A protein surface that mixes aromatic rings with charged side chains poses a double problem: a binder has to cover the rings without stranding the charges away from water or a partner. The site considered here, on the reverse transcriptase zinc-binding domain-containing protein of sunflower (Helianthus annuus), was of this kind. All structures and binding outcomes described here were predicted by computation, and none came from an assay.

The target sequence: MADRCSWKDMEGNLCHFRSWDVWNTLRHRDDRVAWVDSIWFSQCIPRHSFHMWLVMTNKLKTQDRMAAWEAGSTTNLILMCCPLCYHDRDSRDHLFFQCSYATKVWEAVRKRVNMESVNNTWSSVMQWMIQNANSRTLDRIVGKILIAATSYYVWQERNNRLFSSVQRSPEMLSHVIISTVRLKIMGFKLRNDRKHRDLLETWQISVKSLDCDPG

The starting design, a minibinder of 67 residues: MDPEEERARARMQELLDEIEVAAARNGSPETNAEVIALIKRFFLSSDPDEKREIDDRIEAIINRLRQ

Folding the sequences together gives this model.
Amino acid sequence: MADRCSWKDMEGNLCHFRSWDVWNTLRHRDDRVAWVDSIWFSQCIPRHSFHMWLVMTNKLKTQDRMAAWEAGSTTNLILMCCPLCYHDRDSRDHLFFQCSYATKVWEAVRKRVNMESVNNTWSSVMQWMIQNANSRTLDRIVGKILIAATSYYVWQERNNRLFSSVQRSPEMLSHVIISTVRLKIMGFKLRNDRKHRDLLETWQISVKSLDCDPG
Amino acid sequence: MDPEEERARARMQELLDEIEVAAARNGSPETNAEVIALIKRFFLSSDPDEKREIDDRIEAIINRLRQ
Repeated sequence: MADRCSWKDMEGNLCHFRSWDVWNTLRHRDDRVAWVDSIWFSQCIPRHSFHMWLVMTNKLKTQDRMAAWEAGSTTNLILMCCPLCYHDRDSRDHLFFQCSYATKVWEAVRKRVNMESVNNTWSSVMQWMIQNANSRTLDRIVGKILIAATSYYVWQERNNRLFSSVQRSPEMLSHVIISTVRLKIMGFKLRNDRKHRDLLETWQISVKSLDCDPG
Repeated sequence: MDPEEERARARMQELLDEIEVAAARNGSPETNAEVIALIKRFFLSSDPDEKREIDDRIEAIINRLRQ
């Protein structure tokens, strides 16, 4: 599992997303620019893009990164498991999006964008993000927004389950994500052409309700 | 991890939280684009003085949005 996230730094050493080496490797100007551009684009939701930055730099405080402090406590065993599925360790690469809960959420929301070639692995998702960092294609822009929103809300639900008794089903979380992205799309300046009409239909946004003042 | 980077992460989270609240009342597309450009430059910069200047500029935007 860790090997799917491995690459080599400038010195040829294998690197993992769970180390400072990832940040140092991404400091290369060319890689850093494409990486940052994929997250910080003009149509982004800034709170979700900041969350993506934390995911990319492996700075989320998942339980696998904090396992050393749990070594003496039997009461902390539940804190080592993923709080969404209880089947695997709580880690970045599991949460986004191989967890059975996260998979259900991601599969439900991705129907609204064309990402058939993207696997449920973090590396595949980020490769798609980087490939589309500077895309002006409406579908690609919405895809980046959707990825960031999905990762944000999956992380939020994971935290809710650790620190609160309130839990949302994958279906409820998917609805929150879709509603959030729909509201962002409603703020776009869209032309009344075929591509924009297809987007509005997919996202269930009525053009007539926005343009219902005939005089 | 590096304590300086952890502090920078926490500071940026604070700034984003403040901007979101202030922008809900007085935000604009132009202000949002300016903030995004400043955040992007922050992450691309390796110069601590430039990062401090960007922090100051974001703080100035927050203060204007509060008025």

The binder met the target with two helices. Each candidate carried a single edit and was compared with the reference, meaning the best design up to that point, initially the starting design.

The first candidate changed aspartate 17 to asparagine in the binder's first helix, where the aspartate formed a salt bridge with target Arg47. The predicted effect on binding was neutral. Asn17 only grazed the arginine, the binder shifted, and binder Leu44 lost a backbone hydrogen bond to target Arg32. The bridge seemed dispensable, but the edit was not kept.

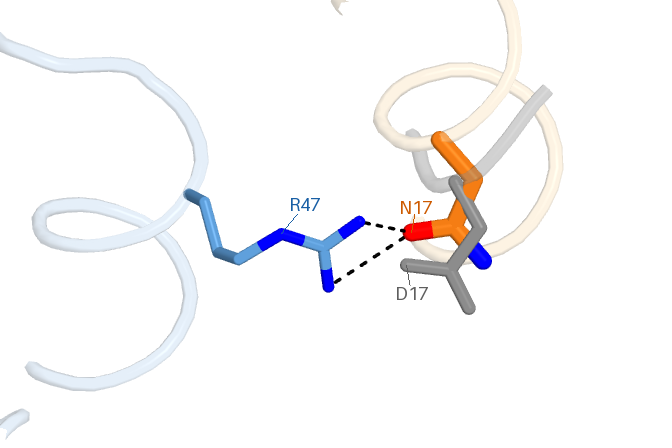
Aspartate 17 to asparagine beside target Arg47, with the old side chain gray, the new one orange and target residues blue. In every panel, a dashed line is a polar contact in that particular model; a bond that most other predictions lack is treated as absent in the text.

In the second helix, isoleucine 39 to glycine removed a side chain that rested against target Trp40. This was a probable improvement in modelled binding, and the candidate became the reference. Gly39 hardly reached the tryptophan, but binder Leu16 and Val35 gained packing against target Pro46, and binder Glu20 against target Arg47, while binder Glu5 lost its salt bridge to target Lys59. Removing the branched side chain may have let the helices settle differently.

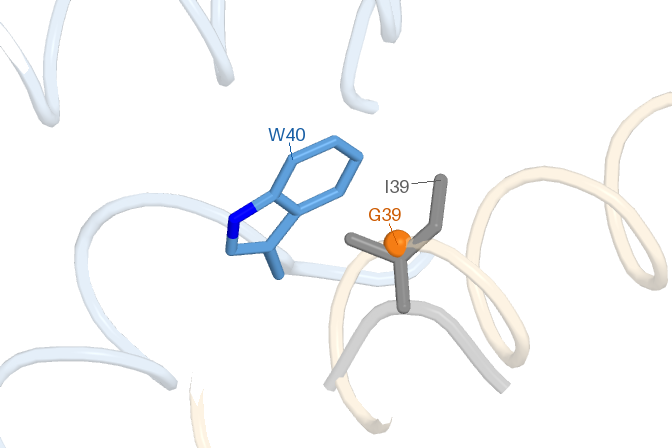
Isoleucine 39 to glycine, with target Trp40.

Glutamate 20 to glutamine took the charge off a first-helix residue that lay against target Arg47. The computed verdict was destabilizing for binding. No reliable pose emerged, so contacts could not explain the loss, although weaker attraction to the arginine in this particular design was a possibility.

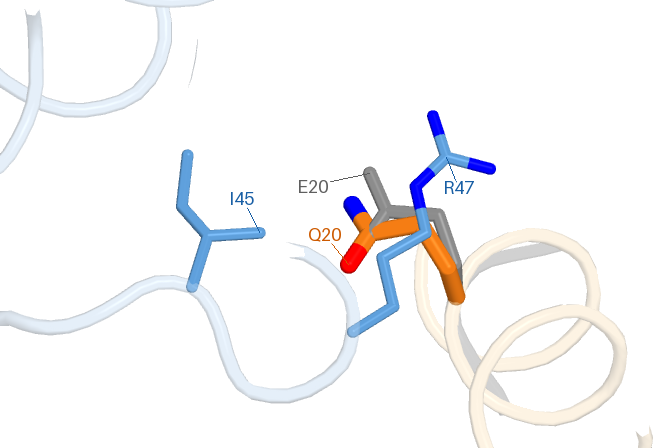
Glutamate 20 to glutamine, with target Ile45 and Arg47.

Arginine 9 to isoleucine replaced a first-helix residue that touched target Phe50 and sat near target Lys59. The predicted effect on binding was positive, and the edit joined Gly39 in the reference. Ile9 packed against target Phe50 and Leu54, and binder Glu5 recovered its bridge to target Lys59. The likely benefit was twofold: a nonpolar side chain suited a nonpolar patch, and a repulsion between positive charges disappeared.

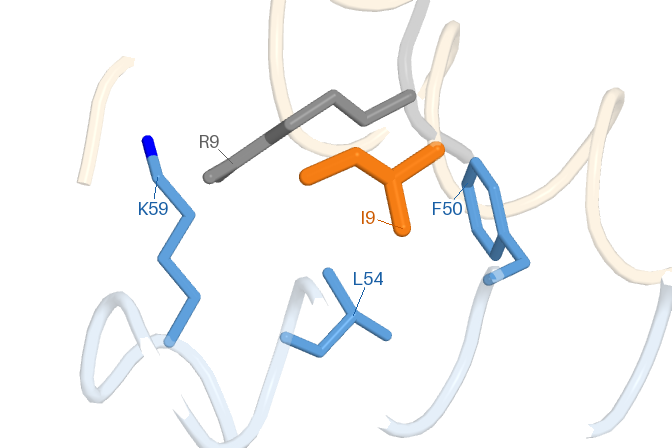
Arginine 9 to isoleucine, with target Phe50, Leu54 and Lys59.

Leucine 16 to glutamine altered the first helix where it met target Pro46, Arg47 and Phe50. The prediction was a probable impairment, and a large one. The candidate could not be placed with confidence. An amide probably made a poor substitute for hydrocarbon here, since burying it costs hydrogen bonds to water.

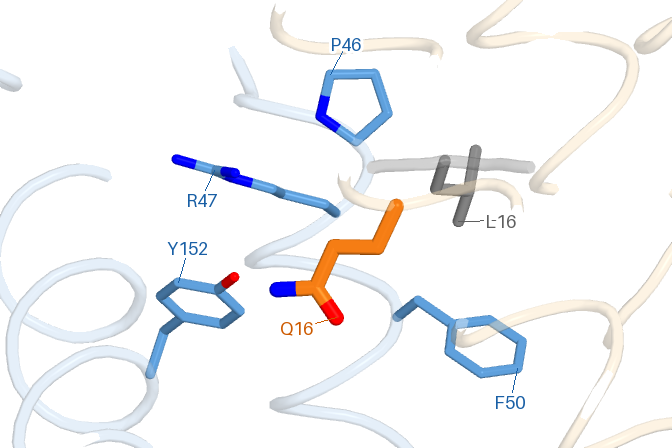
Leucine 16 to glutamine, laid onto the reference's pose, with target Pro46, Arg47, Phe50 and Tyr152.

At the binder's amino terminus, methionine 1 to arginine changed a loop residue that leaned on target Lys59. The computed verdict was neutral for binding, and the reference stood. Arg1 made no lasting contact with the target, suggesting that the methionine had contributed little.

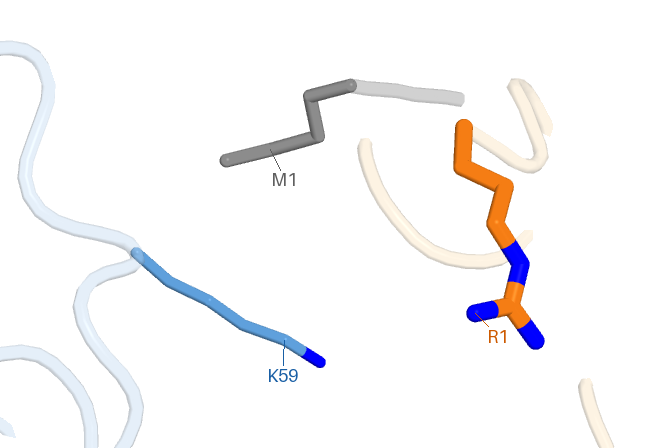
Methionine 1 to arginine, with target Lys59.

Glutamate 5 to leucine, early in the first helix, replaced the salt-bridge partner of target Lys59. The predicted effect on binding was negative. Leu5 found no stable contact, so the edit apparently gave up a charge pair and gained no packing in return.

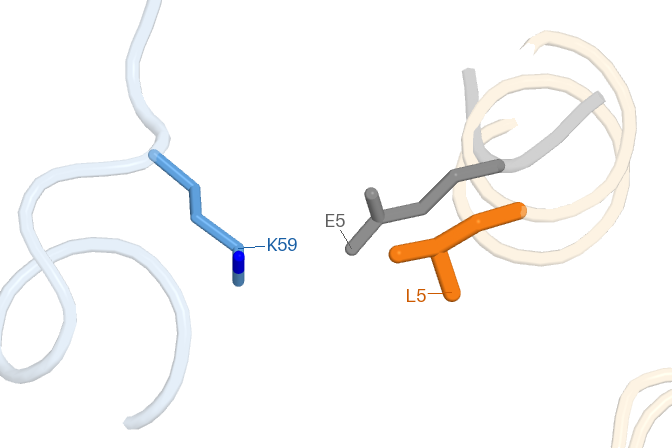
Glutamate 5 to leucine, with target Lys59.

Glutamate 20 to aspartate shortened the acidic side chain lying against target Arg47. For modelled binding this was a probable wash, and it was not carried forward. Asp20 kept the packing and formed a salt bridge with the arginine. Either length of acid seemed acceptable, and the added bridge brought no clear advantage.

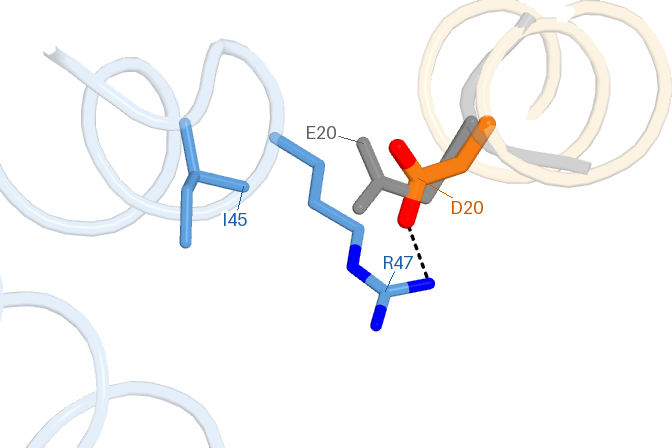
Glutamate 20 to aspartate, with target Ile45 and Arg47.

Glutamate 6 to aspartate shortened another first-helix acid, this one paired with target Lys61. The predicted verdict was neutral for binding, so Glu6 stayed. Asp6 scarcely reached the lysine, while binder Met1 gained a contact with target Trp69. The bridge may have been worth little, as is common where water competes for both charges.

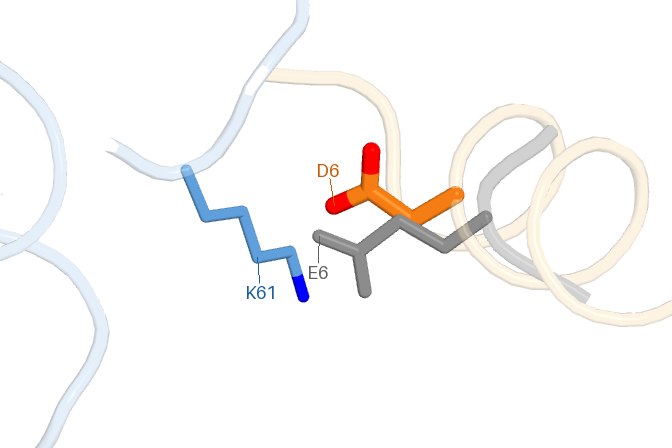
Glutamate 6 to aspartate, with target Lys61.

Glycine 39 to phenylalanine put a ring where the second helix only brushed target Trp40. The computed effect on binding was neutral, and glycine was retained. Phe39 packed against the tryptophan, binder Glu5 gained packing against target Lys59, and binder Glu20 bridged to target Arg47. However, binder Ile9, Val35 and Lys40 lost packing against target Phe50, Pro46 and Val36, respectively. Gains and losses plausibly cancelled. Since a large ring was tolerated, isoleucine's disadvantage here was more likely a matter of shape than of size.

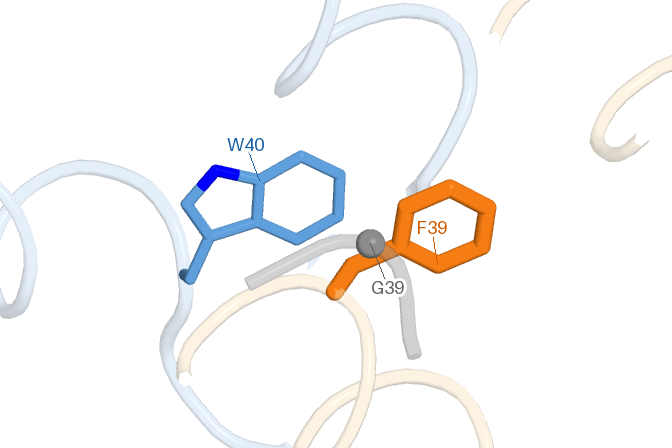
Glycine 39 to phenylalanine, with target Trp40.

Valine 35 to methionine lengthened a second-helix side chain that sat against target Pro46. A severe impairment was the probable result in the prediction. No dependable pose was found. Both residues are nonpolar, so the likeliest inference was that the longer one did not fit beside the rigid proline.

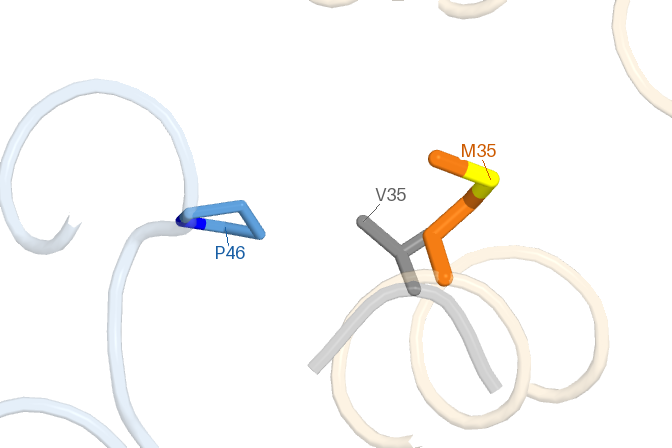
Valine 35 to methionine, with target Pro46.

Glutamine 13 to tryptophan enlarged a first-helix residue touching target Phe50 and Leu54. The modelled verdict was neutral for binding, leaving the reference unchanged. Trp13 kept those neighbours and also reached target His51 and Tyr152, while binder Glu20 traded its packing against target Arg47 for a salt bridge. The contacts did not explain why the wider coverage earned nothing.

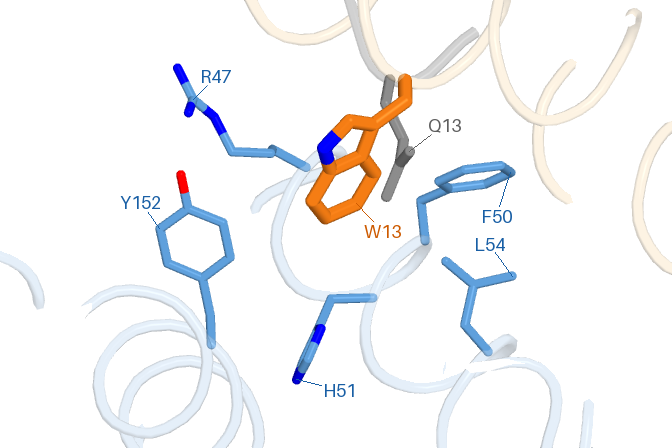
Glutamine 13 to tryptophan, with target Arg47, Phe50, His51, Leu54 and Tyr152.

Lysine 40 to glycine removed a second-helix side chain that lay along target Val36 and Trp40 and formed a salt bridge with target Asp37. The predicted effect on binding was strongly negative. The binder had no trustworthy placement. Lost packing, a lost charge pair and a more flexible helix, now with adjacent glycines, could all have contributed.

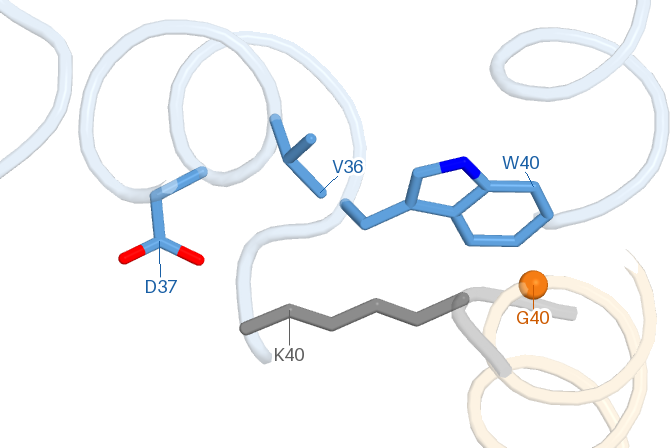
Lysine 40 to glycine, laid onto the reference's pose, with target Val36, Asp37 and Trp40.

Asparagine 32 to glutamate added a charge where the second helix lightly touched target Ser42, Cys44, Pro46 and Lys184. This was a probable impairment of computed binding. Yet Glu32 packed against the proline and formed a salt bridge with the lysine, and binder Glu20 exchanged packing for a bridge with target Arg47. These contacts did not account for the loss, though stripping water from the new carboxylate may have cost more than its bridge repaid.

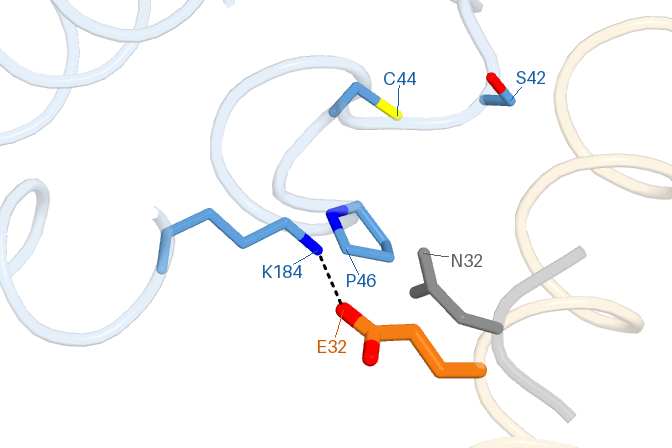
Asparagine 32 to glutamate, with target Ser42, Cys44, Pro46 and Lys184.

Leucine 16 to glutamate placed an acid at the position covering target Pro46, Arg47 and Phe50. The predicted verdict was strongly destabilizing for binding. As with glutamine, no convincing pose resulted. Even with an arginine nearby, this position appeared to need a nonpolar side chain.

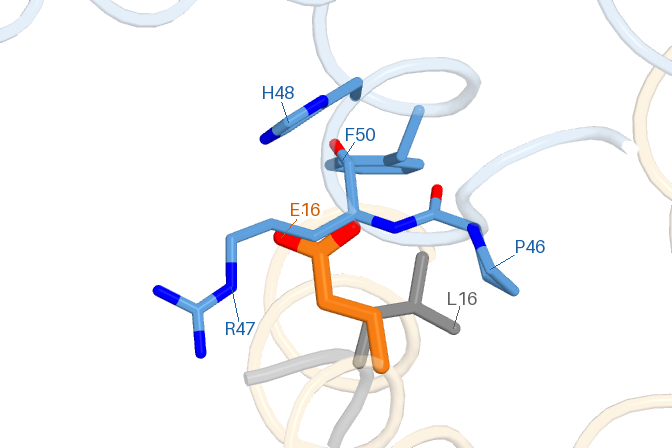
Leucine 16 to glutamate, with target Pro46, Arg47, His48 and Phe50.

Phenylalanine 43 to serine exchanged a second-helix ring, resting on target Trp53, for a small hydroxyl side chain. The predicted effect on binding was strongly positive, and Ser43 joined Ile9 and Gly39 in the reference. The serine packed against target Val36 and Trp53, hydrogen-bonded to target Trp40 and made a backbone hydrogen bond with target Trp53. Binder Glu20 also gained a salt bridge to target Arg47. The smaller residue probably allowed a closer approach and satisfied polar groups that a phenyl ring could not.

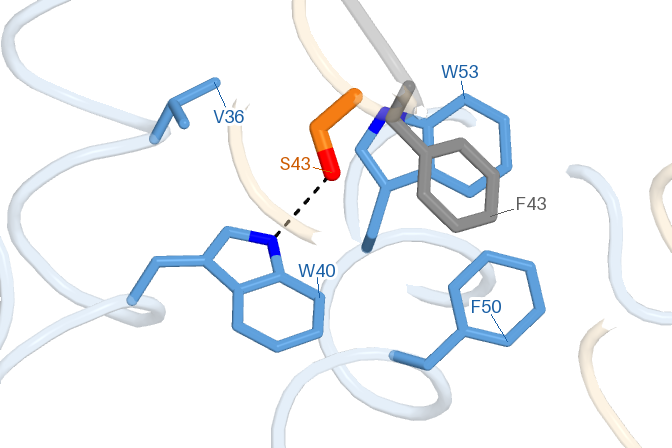
Phenylalanine 43 to serine, with target Val36, Trp40, Phe50 and Trp53.

Glutamate 20 to glutamine was then made in this reference, where the glutamate both packed and formed a salt bridge with target Arg47. The prediction was a probable wash, and Glu20 stayed. Gln20 held the arginine through a hydrogen bond. The same edit had been harmful earlier, so the interface with Ile9 and Ser43 perhaps depended less on this charge.

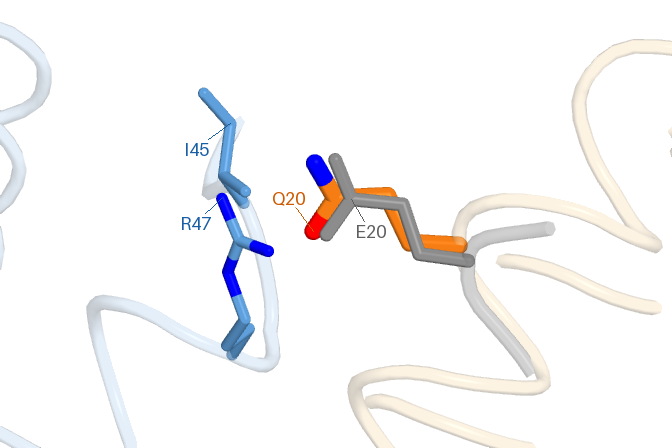
Glutamate 20 to glutamine, with target Ile45 and Arg47.

Phenylalanine 42 to leucine trimmed a second-helix residue that spanned target Phe50 and Trp53. The computed verdict was strongly destabilizing for binding. Leu42 reached only the tryptophan. Binder Gln13 lost contact with target Leu54, binder Val35 with target Pro46, and binder Ser43 lost its backbone hydrogen bond to target Trp53. New packing of binder Ile9 against target Leu54 and a backbone hydrogen bond between binder Leu16 and target Arg47 did not compensate. The ring probably helped to seat both helices.

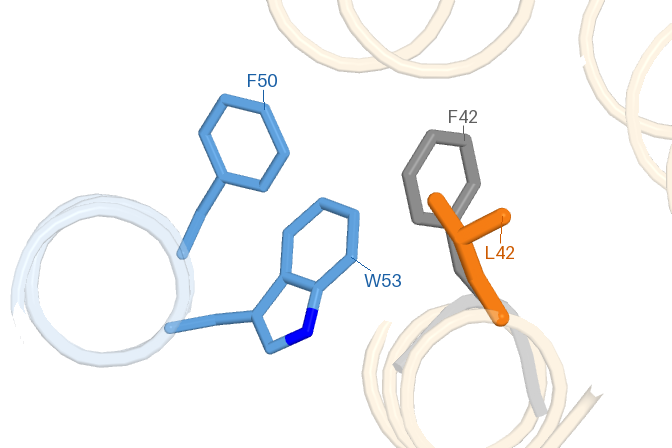
Phenylalanine 42 to leucine, with target Phe50 and Trp53.

The best design overall combined isoleucine 39 to glycine, arginine 9 to isoleucine and phenylalanine 43 to serine. Its predicted binding was far better than that of the starting design, and its interface was modelled with confidence.

Its sequence: MDPEEERAIARMQELLDEIEVAAARNGSPETNAEVIALGKRFSLSSDPDEKREIDDRIEAIINRLRQ

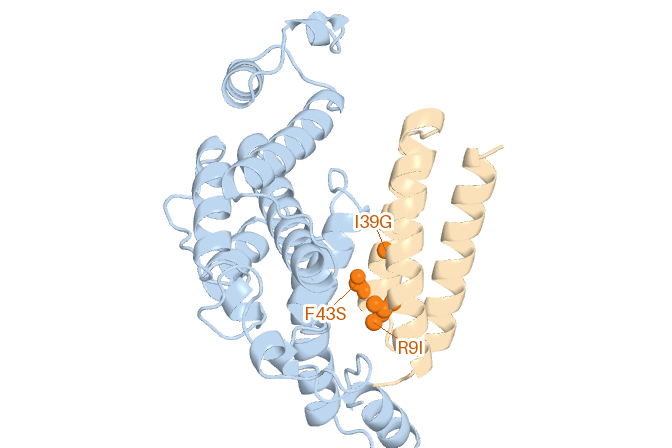
The whole final complex, with the target pale blue, the binder pale orange and the side chains that differ from the start as orange spheres.

The predictions favored a binder that covered target Pro46, Phe50 and Trp53 with well-fitted nonpolar side chains: leucine at binder position 16, compact valine at 35, an aromatic ring at 42, and isoleucine in preference to arginine at 9. Near target Trp40, they favored a small hydrogen-bonding residue at binder position 43, and glycine or phenylalanine over isoleucine at 39. The best-supported charged residues were binder Lys40, which packed as well as pairing with target Asp37, and binder Glu5, facing target Lys59. An acid at binder position 20 mattered in one background but not in another, while positions 1, 6, 13 and 17 tolerated the edits tried.

The binder edits that the predictions disfavored were a polar residue at 16, methionine at 35, leucine at 5 or 42, glycine at 40 and glutamate at 32. Across the site, they rewarded a side chain that suited its surroundings more reliably than one that simply added contacts.